Mutating a nanobody against a BrnT family toxin

The target is a bacterial BrnT family toxin: MKIECNPAKDKINQKKHGISLAAAAGMDWSRATIIQDERYDYGEDRYWVVDYIDNGKRLYILACTMQGQIIRAISLRKANKREVKRYGKQD

The starting nanobody, numbered sequentially along its chain, is: QVQLAESGGGLVQPGGSLRLSCSASGGVSEILVMGWYRQAPGKQRELVASIWDLRMVITNYADSVKGRFTISRDNVEKRVYLEMNNLKPEDTAVYYCNANDLYGSYWGQGTQVTVSS

Folding the sequences together gives this model.
Amino acid sequence: MKIECNPAKDKINQKKHGISLAAAAGMDWSRATIIQDERYDYGEDRYWVVDYIDNGKRLYILACTMQGQIIRAISLRKANKREVKRYGKQD
Amino acid sequence: QVQLAESGGGLVQPGGSLRLSCSASGGVSEILVMGWYRQAPGKQRELVASIWDLRMVITNYADSVKGRFTISRDNVEKRVYLEMNNLKPEDTAVYYCNANDLYGSYWGQGTQVTVSS
Repeated sequence: MKIECNPAKDKINQKKHGISLAAAAGMDWSRATIIQDERYDYGEDRYWVVDYIDNGKRLYILACTMQGQIIRAISLRKANKREVKRYGKQD
Repeated sequence: QVQLAESGGGLVQPGGSLRLSCSASGGVSEILVMGWYRQAPGKQRELVASIWDLRMVITNYADSVKGRFTISRDNVEKRVYLEMNNLKPEDTAVYYCNANDLYGSYWGQGTQVTVSS
């Protein structure tokens, strides 16, 4: 698979959240929690991917699309307290 | 080394059906997505259908094949199928199997599908 990042969106993500969209490559994609984002009609299927990055201790939320062999990263941020409670599990 | 083998192409009349099969062999433990692309003469290769094997199954279809084509996967056998129904002349193309792991993209050699009277 390939992770694609629009350079303009990556700049926005770095200003807003302090992290590059490219960091999503460090998720464990075979075991990440994936949730379809149905909050709005985006005109495309959107997903949240919830996982740790590079075997770290911090949980992240990636908003993305998945088309063909491409994951298109939209935003990447640290999980908030409620999200950590709900999705943060370490086996 | 992942190796892909396609089968099931051929000549069929408009309105007919074909089933394409693709098997993956070699270092295949972490394939995340498999799919089918097609290329007609003089056109660019386009996605037909994909199936992601994550903690949920996610499928995508080109608009031109929705409702006519169905992708499915056999996780045990590492196979992907494309059931093609109500075939039209515009479906004529070489169909390529594609598989991806975290690091690479792998392609089959292609199978010809021809829809003609």

All structures and mutation effects here come from computational predictions, with nothing measured.

What does Leu32→His in the binder's CDR1 do?

Result: The design is predicted to bind more weakly. Neither version has a reliable pose, so contacts cannot explain the difference. The starting design remains the parent sequence.

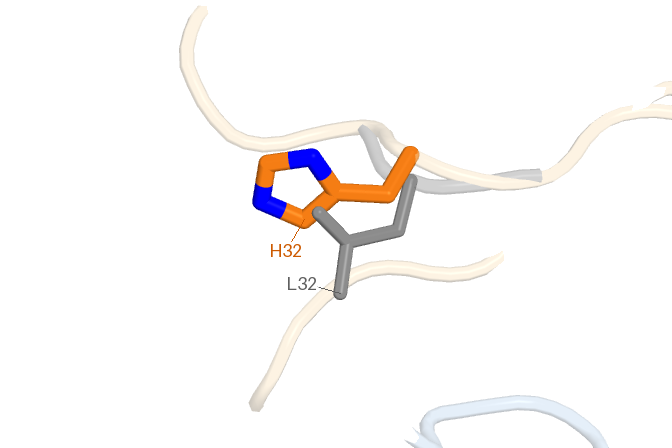
Leu32→His, overlaid on the new pose, with the old side chain gray and the new orange; target residues, blue in close-ups, are too distant to draw. The close-ups each come from a single predicted structure, whose polar contacts are dashed; the text goes by what most predictions agree on, which may be fewer bonds.

What follows from Asn100→Ser in CDR3?

Result: Tighter binding is predicted, and this becomes the parent sequence. A credible pose emerges, with Ser100 resting against target Met1 and hydrogen-bonding to target Gln69. The shorter polar side chain may fit better between them.

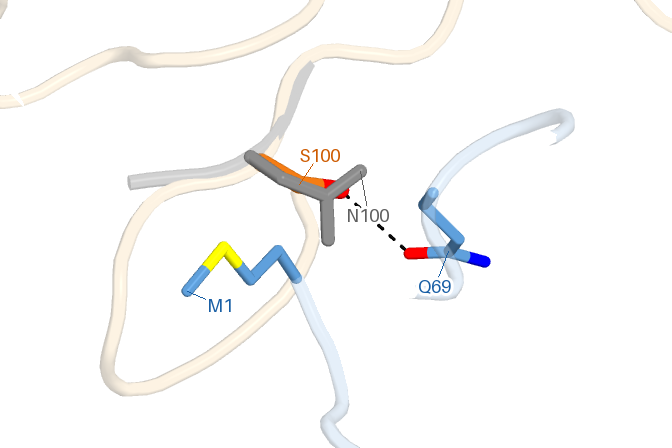
Asn100→Ser with target Met1 and Gln69.

How do Leu54→Ile in CDR2 and Asn98→Asp in CDR3 fare together?

Result: The pair is predicted to bind far more weakly and is dropped. In the parent sequence, Leu54 packs against target Ile34 and Met66, while Asn98 grazes target Gln69. The pose becomes uncertain, perhaps through altered branching at 54 or new charge at 98.

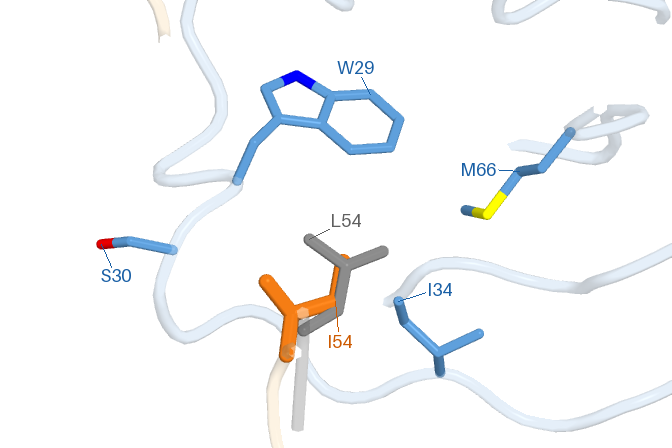
Leu54→Ile with target Trp29, Ser30, Ile34 and Met66.

What about Leu54→Phe with Arg55→Tyr, both in CDR2?

Result: Predicted binding is much weaker, with no dependable pose, so neither is kept. Besides Leu54's packing, the change puts at risk Arg55's hydrogen bonds to target Thr33 and the backbone of target Arg31. Either aromatic ring could be a poor fit.

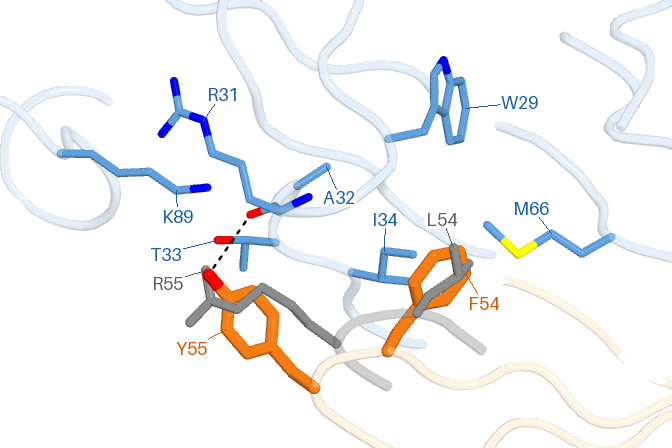
Leu54→Phe and Arg55→Tyr with target Trp29, Arg31, Thr33, Ile34 and Met66.

What is the effect of Val33→Ala in CDR1?

Result: This design is predicted to bind much more weakly and is set aside. Val33 lies against target Gln69, and trimming it may remove support that this parent sequence needs, since the pose turns unreliable.

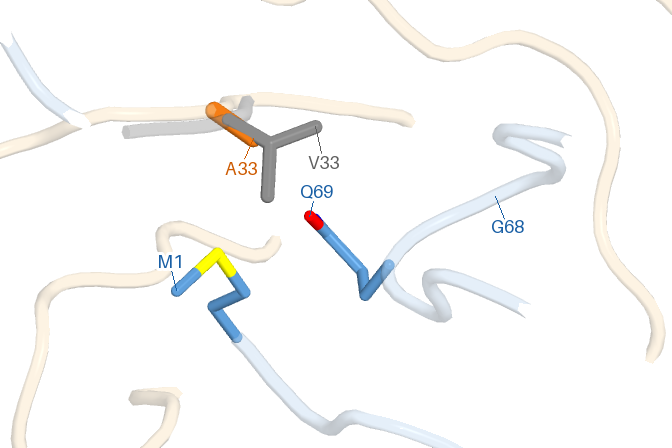
Val33→Ala with target Met1, Gly68 and Gln69.

How does Asp101→Thr in CDR3 compare?

Result: Predicted binding is essentially unchanged, and Asp101 stays. Both residues make a backbone-to-backbone hydrogen bond with target Met1, which probably explains why the side chain matters little in this swap.

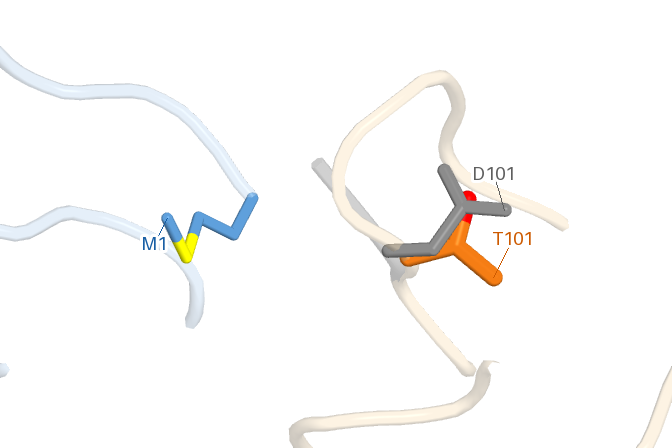
Asp101→Thr with target Met1.

What happens with Met56→Thr in CDR2 and Leu102→Phe in CDR3?

Result: The design is predicted to bind more weakly, lacks a settled pose and is discarded. Met56 lies against target Ile34 and Tyr47, and Leu102 against target Met1 and Trp29. Threonine may be too short, or phenylalanine too bulky.

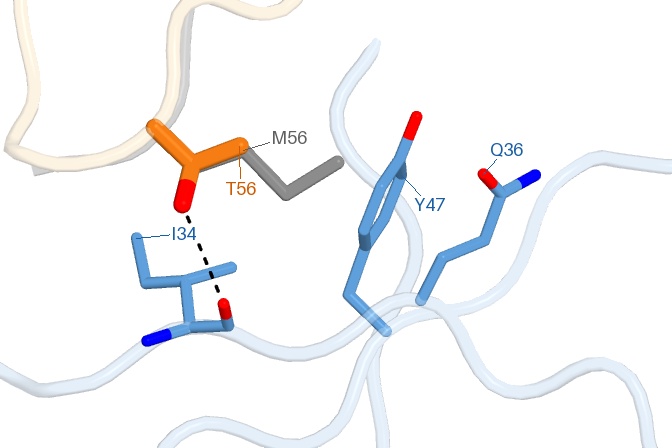
Met56→Thr with target Ile34, Gln36 and Tyr47.

How do Ile58→Thr in CDR2 and Leu102→Asn in CDR3 affect binding?

Result: A large weakening is predicted, with no trustworthy pose, and the parent sequence stands. Ile58 contacts target Tyr47 and Met66, so, like Leu102, it covers a largely nonpolar surface. Polar replacements plausibly suit these surfaces poorly, though their separate effects are unknown.

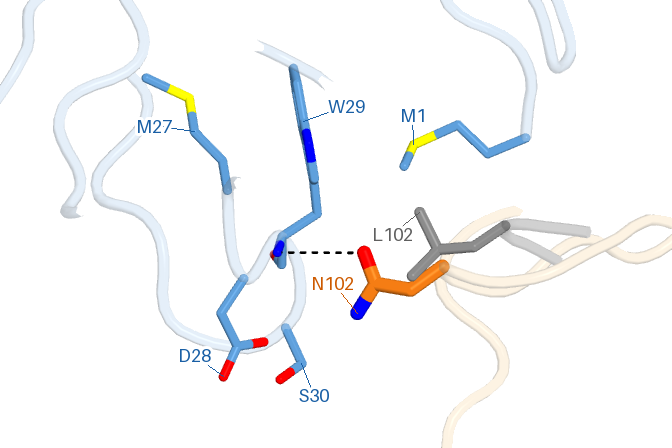
Leu102→Asn with target Met1, Asp28, Trp29 and Ser30.

What does Val33→His in CDR1 do?

Result: It is predicted to bind more weakly and is not kept. Valine's packing against target Gln69 gives way to an uncertain pose. With both smaller and larger residues losing ground, this parent sequence seems to prefer valine's size and shape.

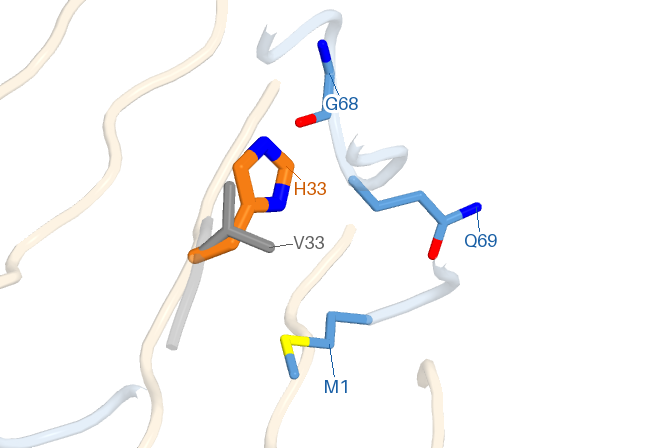
Val33→His with target Met1, Gly68 and Gln69.

What comes of Arg55→Met in CDR2?

Result: Binding is predicted to be far weaker, with no reliable pose, so Arg55 stays. Methionine could mimic arginine's packing against target Arg31 but cannot donate side-chain hydrogen bonds to that residue's backbone or target Thr33. Those bonds probably matter.

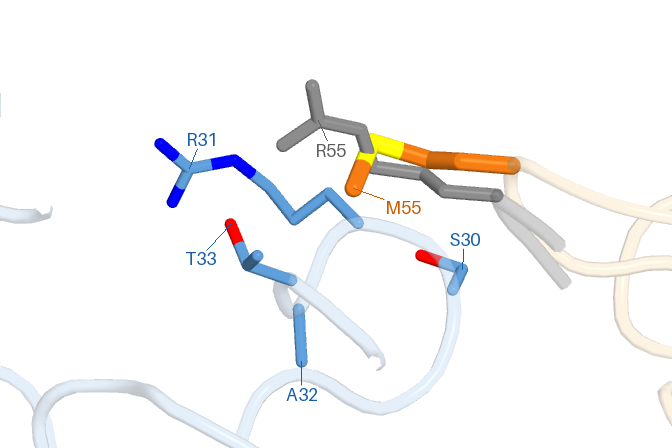
Arg55→Met, overlaid on the earlier pose, with target Ser30, Arg31, Ala32 and Thr33.

How does Ser105→Arg in CDR3 fare?

Result: The design is predicted to bind much more weakly and is dropped. Ser105 hydrogen-bonds to target Gln69, whereas the arginine version finds no convincing pose. Its long reach or positive charge may be unwelcome here.

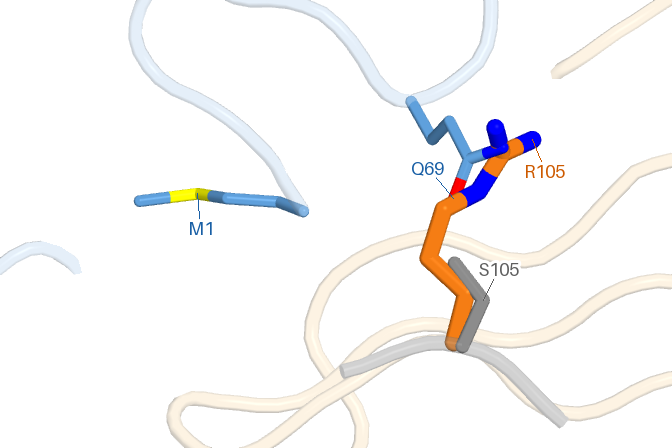
Ser105→Arg, overlaid on the earlier pose, with target Met1 and Gln69.

What about Trp52→Tyr in CDR2 with Gly104→Tyr in CDR3?

Result: Weaker binding is predicted, the pose is doubtful, and neither carries forward. Trp52 nestles among target Met1, Met66 and Gly68 through Ile71, hydrogen-bonding to the Gly68 backbone. Gly104 pairs its backbone with that of target Met1. Tyrosine could disturb either arrangement.

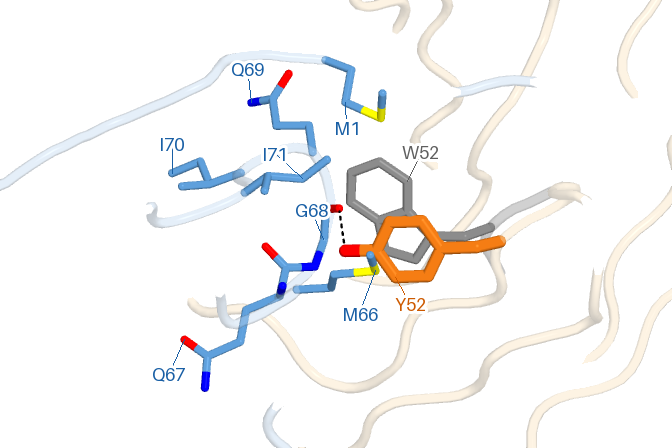
Trp52→Tyr with target Met1 and Met66 through Ile71.

What follows from Leu54→Asp in CDR2 and Gly104→Arg in CDR3?

Result: The pair is predicted to bind far more weakly and is rejected, again without a dependable pose. Aspartate puts charge where leucine meets the nonpolar target residues Ile34 and Met66, while arginine may crowd the backbone pairing with target Met1. Either could be responsible.

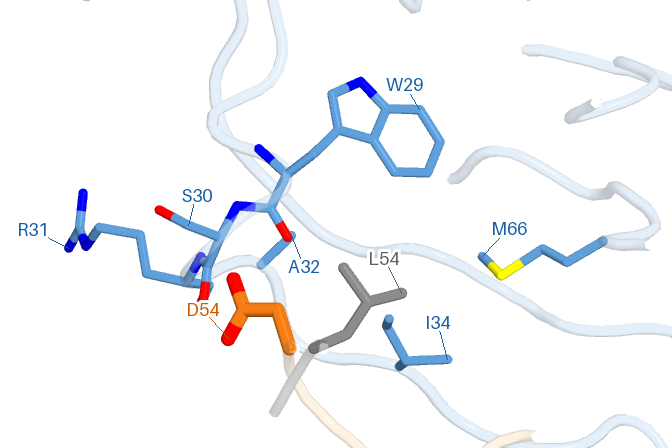
Leu54→Asp, overlaid on the earlier pose, with target Trp29, Arg31, Ile34 and Met66.

What is the effect of Ser105→Glu in CDR3?

Result: Predicted binding stays about level, so Ser105 is retained. Glutamate preserves the hydrogen bond to target Gln69 and also packs against it. A larger residue can evidently fit, suggesting that arginine's trouble lies in its charge or still greater length.

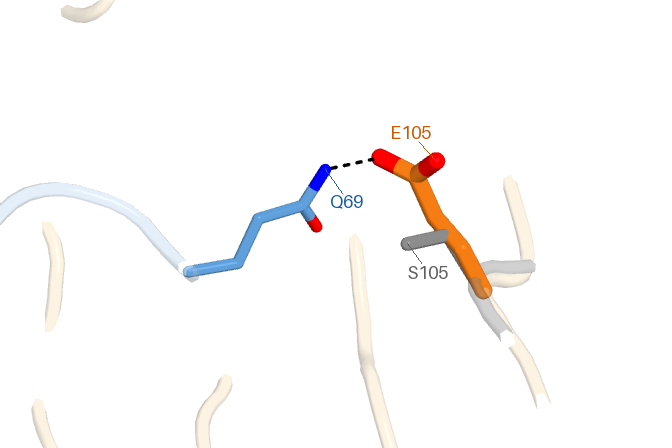
Ser105→Glu with target Gln69.

How does Met34→Val in CDR1 compare?

Result: This design is predicted to bind more tightly and becomes the parent sequence. Met34 has no consistent target contact, and valine only brushes target Gln69, so the benefit is probably indirect. Binder Tyr37 now packs against and hydrogen-bonds to Gln69, and the binder's Asn98 backbone bonds to it too. Meanwhile, binder Ser105 loses its bond to Gln69, and binder Ile58 leaves target Met66.

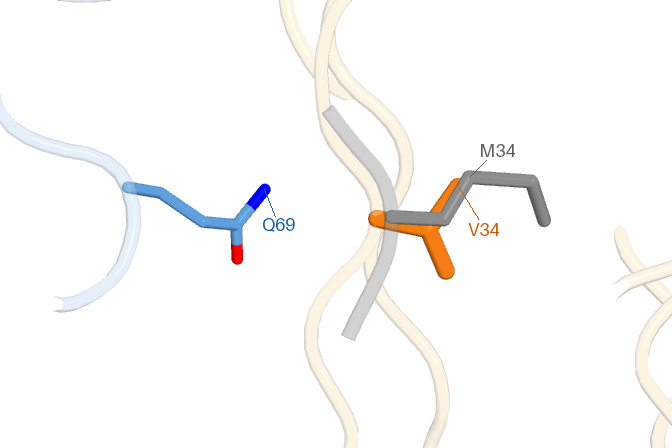
Met34→Val with target Gln69.

What happens with Trp52→Phe and Val57→Ile in CDR2?

Result: Much weaker binding is predicted, with an unreliable pose, and both are dropped. Phenylalanine cannot make tryptophan's hydrogen bond to the target Gly68 backbone. Val57 has no lasting target contact, but isoleucine might alter the loop, so the cause is unresolved.

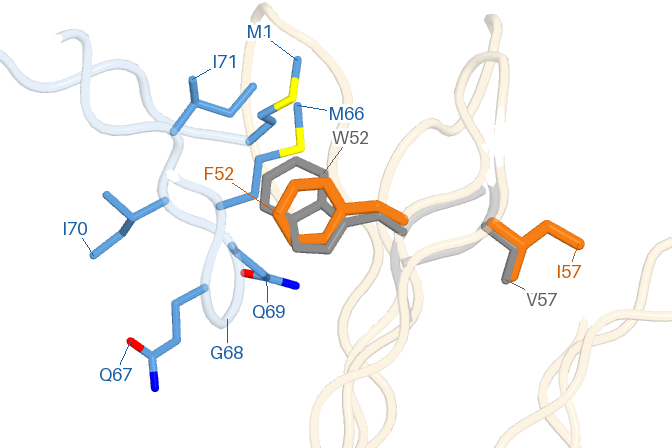
Trp52→Phe and Val57→Ile with target Met1 and Met66 through Ile71.

How do Val33→Ala in CDR1 and Trp52→Phe in CDR2 fare together?

Result: The design is predicted to bind more tightly and becomes the parent sequence. Ala33 keeps valine's packing against target Gln69, adds a backbone hydrogen bond to it and reaches target Met1. Phe52 gives up the bond to target Gly68 but retains tryptophan's packing partners and adds target Gln67. Binder Leu54 reaches target Trp29 and Ile58 regains target Met66, although binder Tyr37 and Ser100 lose some packing.

Both mutations appeared earlier in designs that lost ground. Shrinking the two together may let the binder settle closer, though Val34, absent when Ala33 was tried alone, may also contribute.

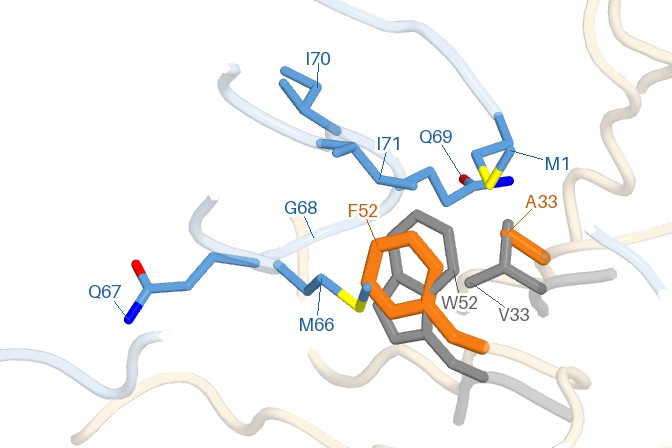
Val33→Ala and Trp52→Phe with target Met1 and Met66 through Ile71.

What do Ala33→Thr in CDR1 and Ile58→Pro in CDR2 do?

Result: Predicted binding is far weaker, and the pair is discarded. The binder adopts a different pose, with Thr33 bonding to the target Ile34 backbone in place of alanine's contacts with target Met1 and Gln69. Pro58 loses isoleucine's hold on target Tyr47 and Met66. Added bulk at 33 or proline's backbone constraint could drive the shift.

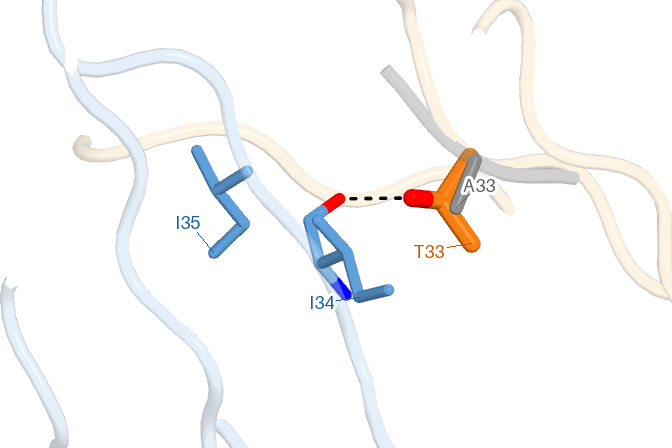
Ala33→Thr, with the old binder overlaid on the new pose, beside target Ile34 and Ile35.

What comes of Asp53→Leu and Met56→Arg in CDR2?

Result: The pair is predicted to bind more tightly and is carried forward. Arg56 keeps methionine's packing against target Ile34 and trades contact with target Tyr47 for a hydrogen bond to target Gln36, a role suited to its long stem and polar tip. Binder Leu32 also gains contact with target Trp29. Neither residue at 53 steadily touches the target, but an indirect contribution cannot be excluded.

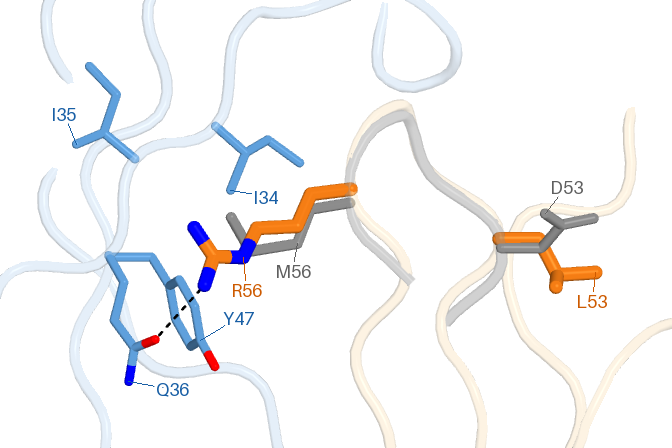
Asp53→Leu and Met56→Arg with target Ile34, Ile35, Gln36 and Tyr47.

The best design combines Val33→Ala, Met34→Val, Trp52→Phe, Asp53→Leu, Met56→Arg and Asn100→Ser. It has a confidently modelled interface and is predicted to bind far more tightly than the start.

Its sequence is: QVQLAESGGGLVQPGGSLRLSCSASGGVSEILAVGWYRQAPGKQRELVASIFLLRRVITNYADSVKGRFTISRDNVEKRVYLEMNNLKPEDTAVYYCNASDLYGSYWGQGTQVTVSS

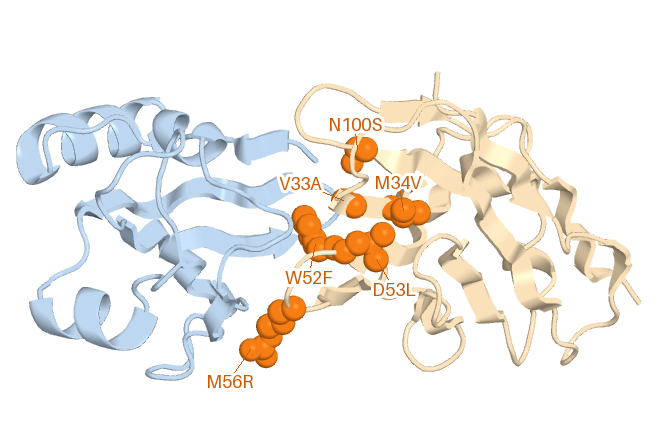
The final complex, with the target pale blue, the binder pale orange and side chains that differ from the start as orange spheres.

For this target, the predictions favor a nonpolar center bordered by hydrogen bonds. Binder Phe52, paired with a small Ala33, sits among target Met1 and Met66 through Ile71. Aliphatic side chains surround it: Leu54 on target Trp29, Ile34 and Met66, Ile58 on target Tyr47 and Met66, and Leu32 and Leu102 on target Met1 and Trp29.

Target Gln69 is the polar hub, bonding to binder Tyr37, Asn98, Ser100 and the Ala33 backbone, with valine at binder position 34 apparently helping indirectly. Target Met1 offers backbone bonds to binder Ser100 and Asp101. Along the target strand from Thr33 to Gln36, the predictions favor long hydrogen-bond donors, supplied by binder Arg55 and Arg56.

They disfavor methionine at binder position 55, arginine at 105 and histidine at 32 or 33. Polar replacements at 54, 58 and 102, proline at 58 and bulky residues at 104 also look risky, although these appear only in paired mutations. Ala33 and Phe52 are favored together on the Val34 background and should not be assumed to help separately.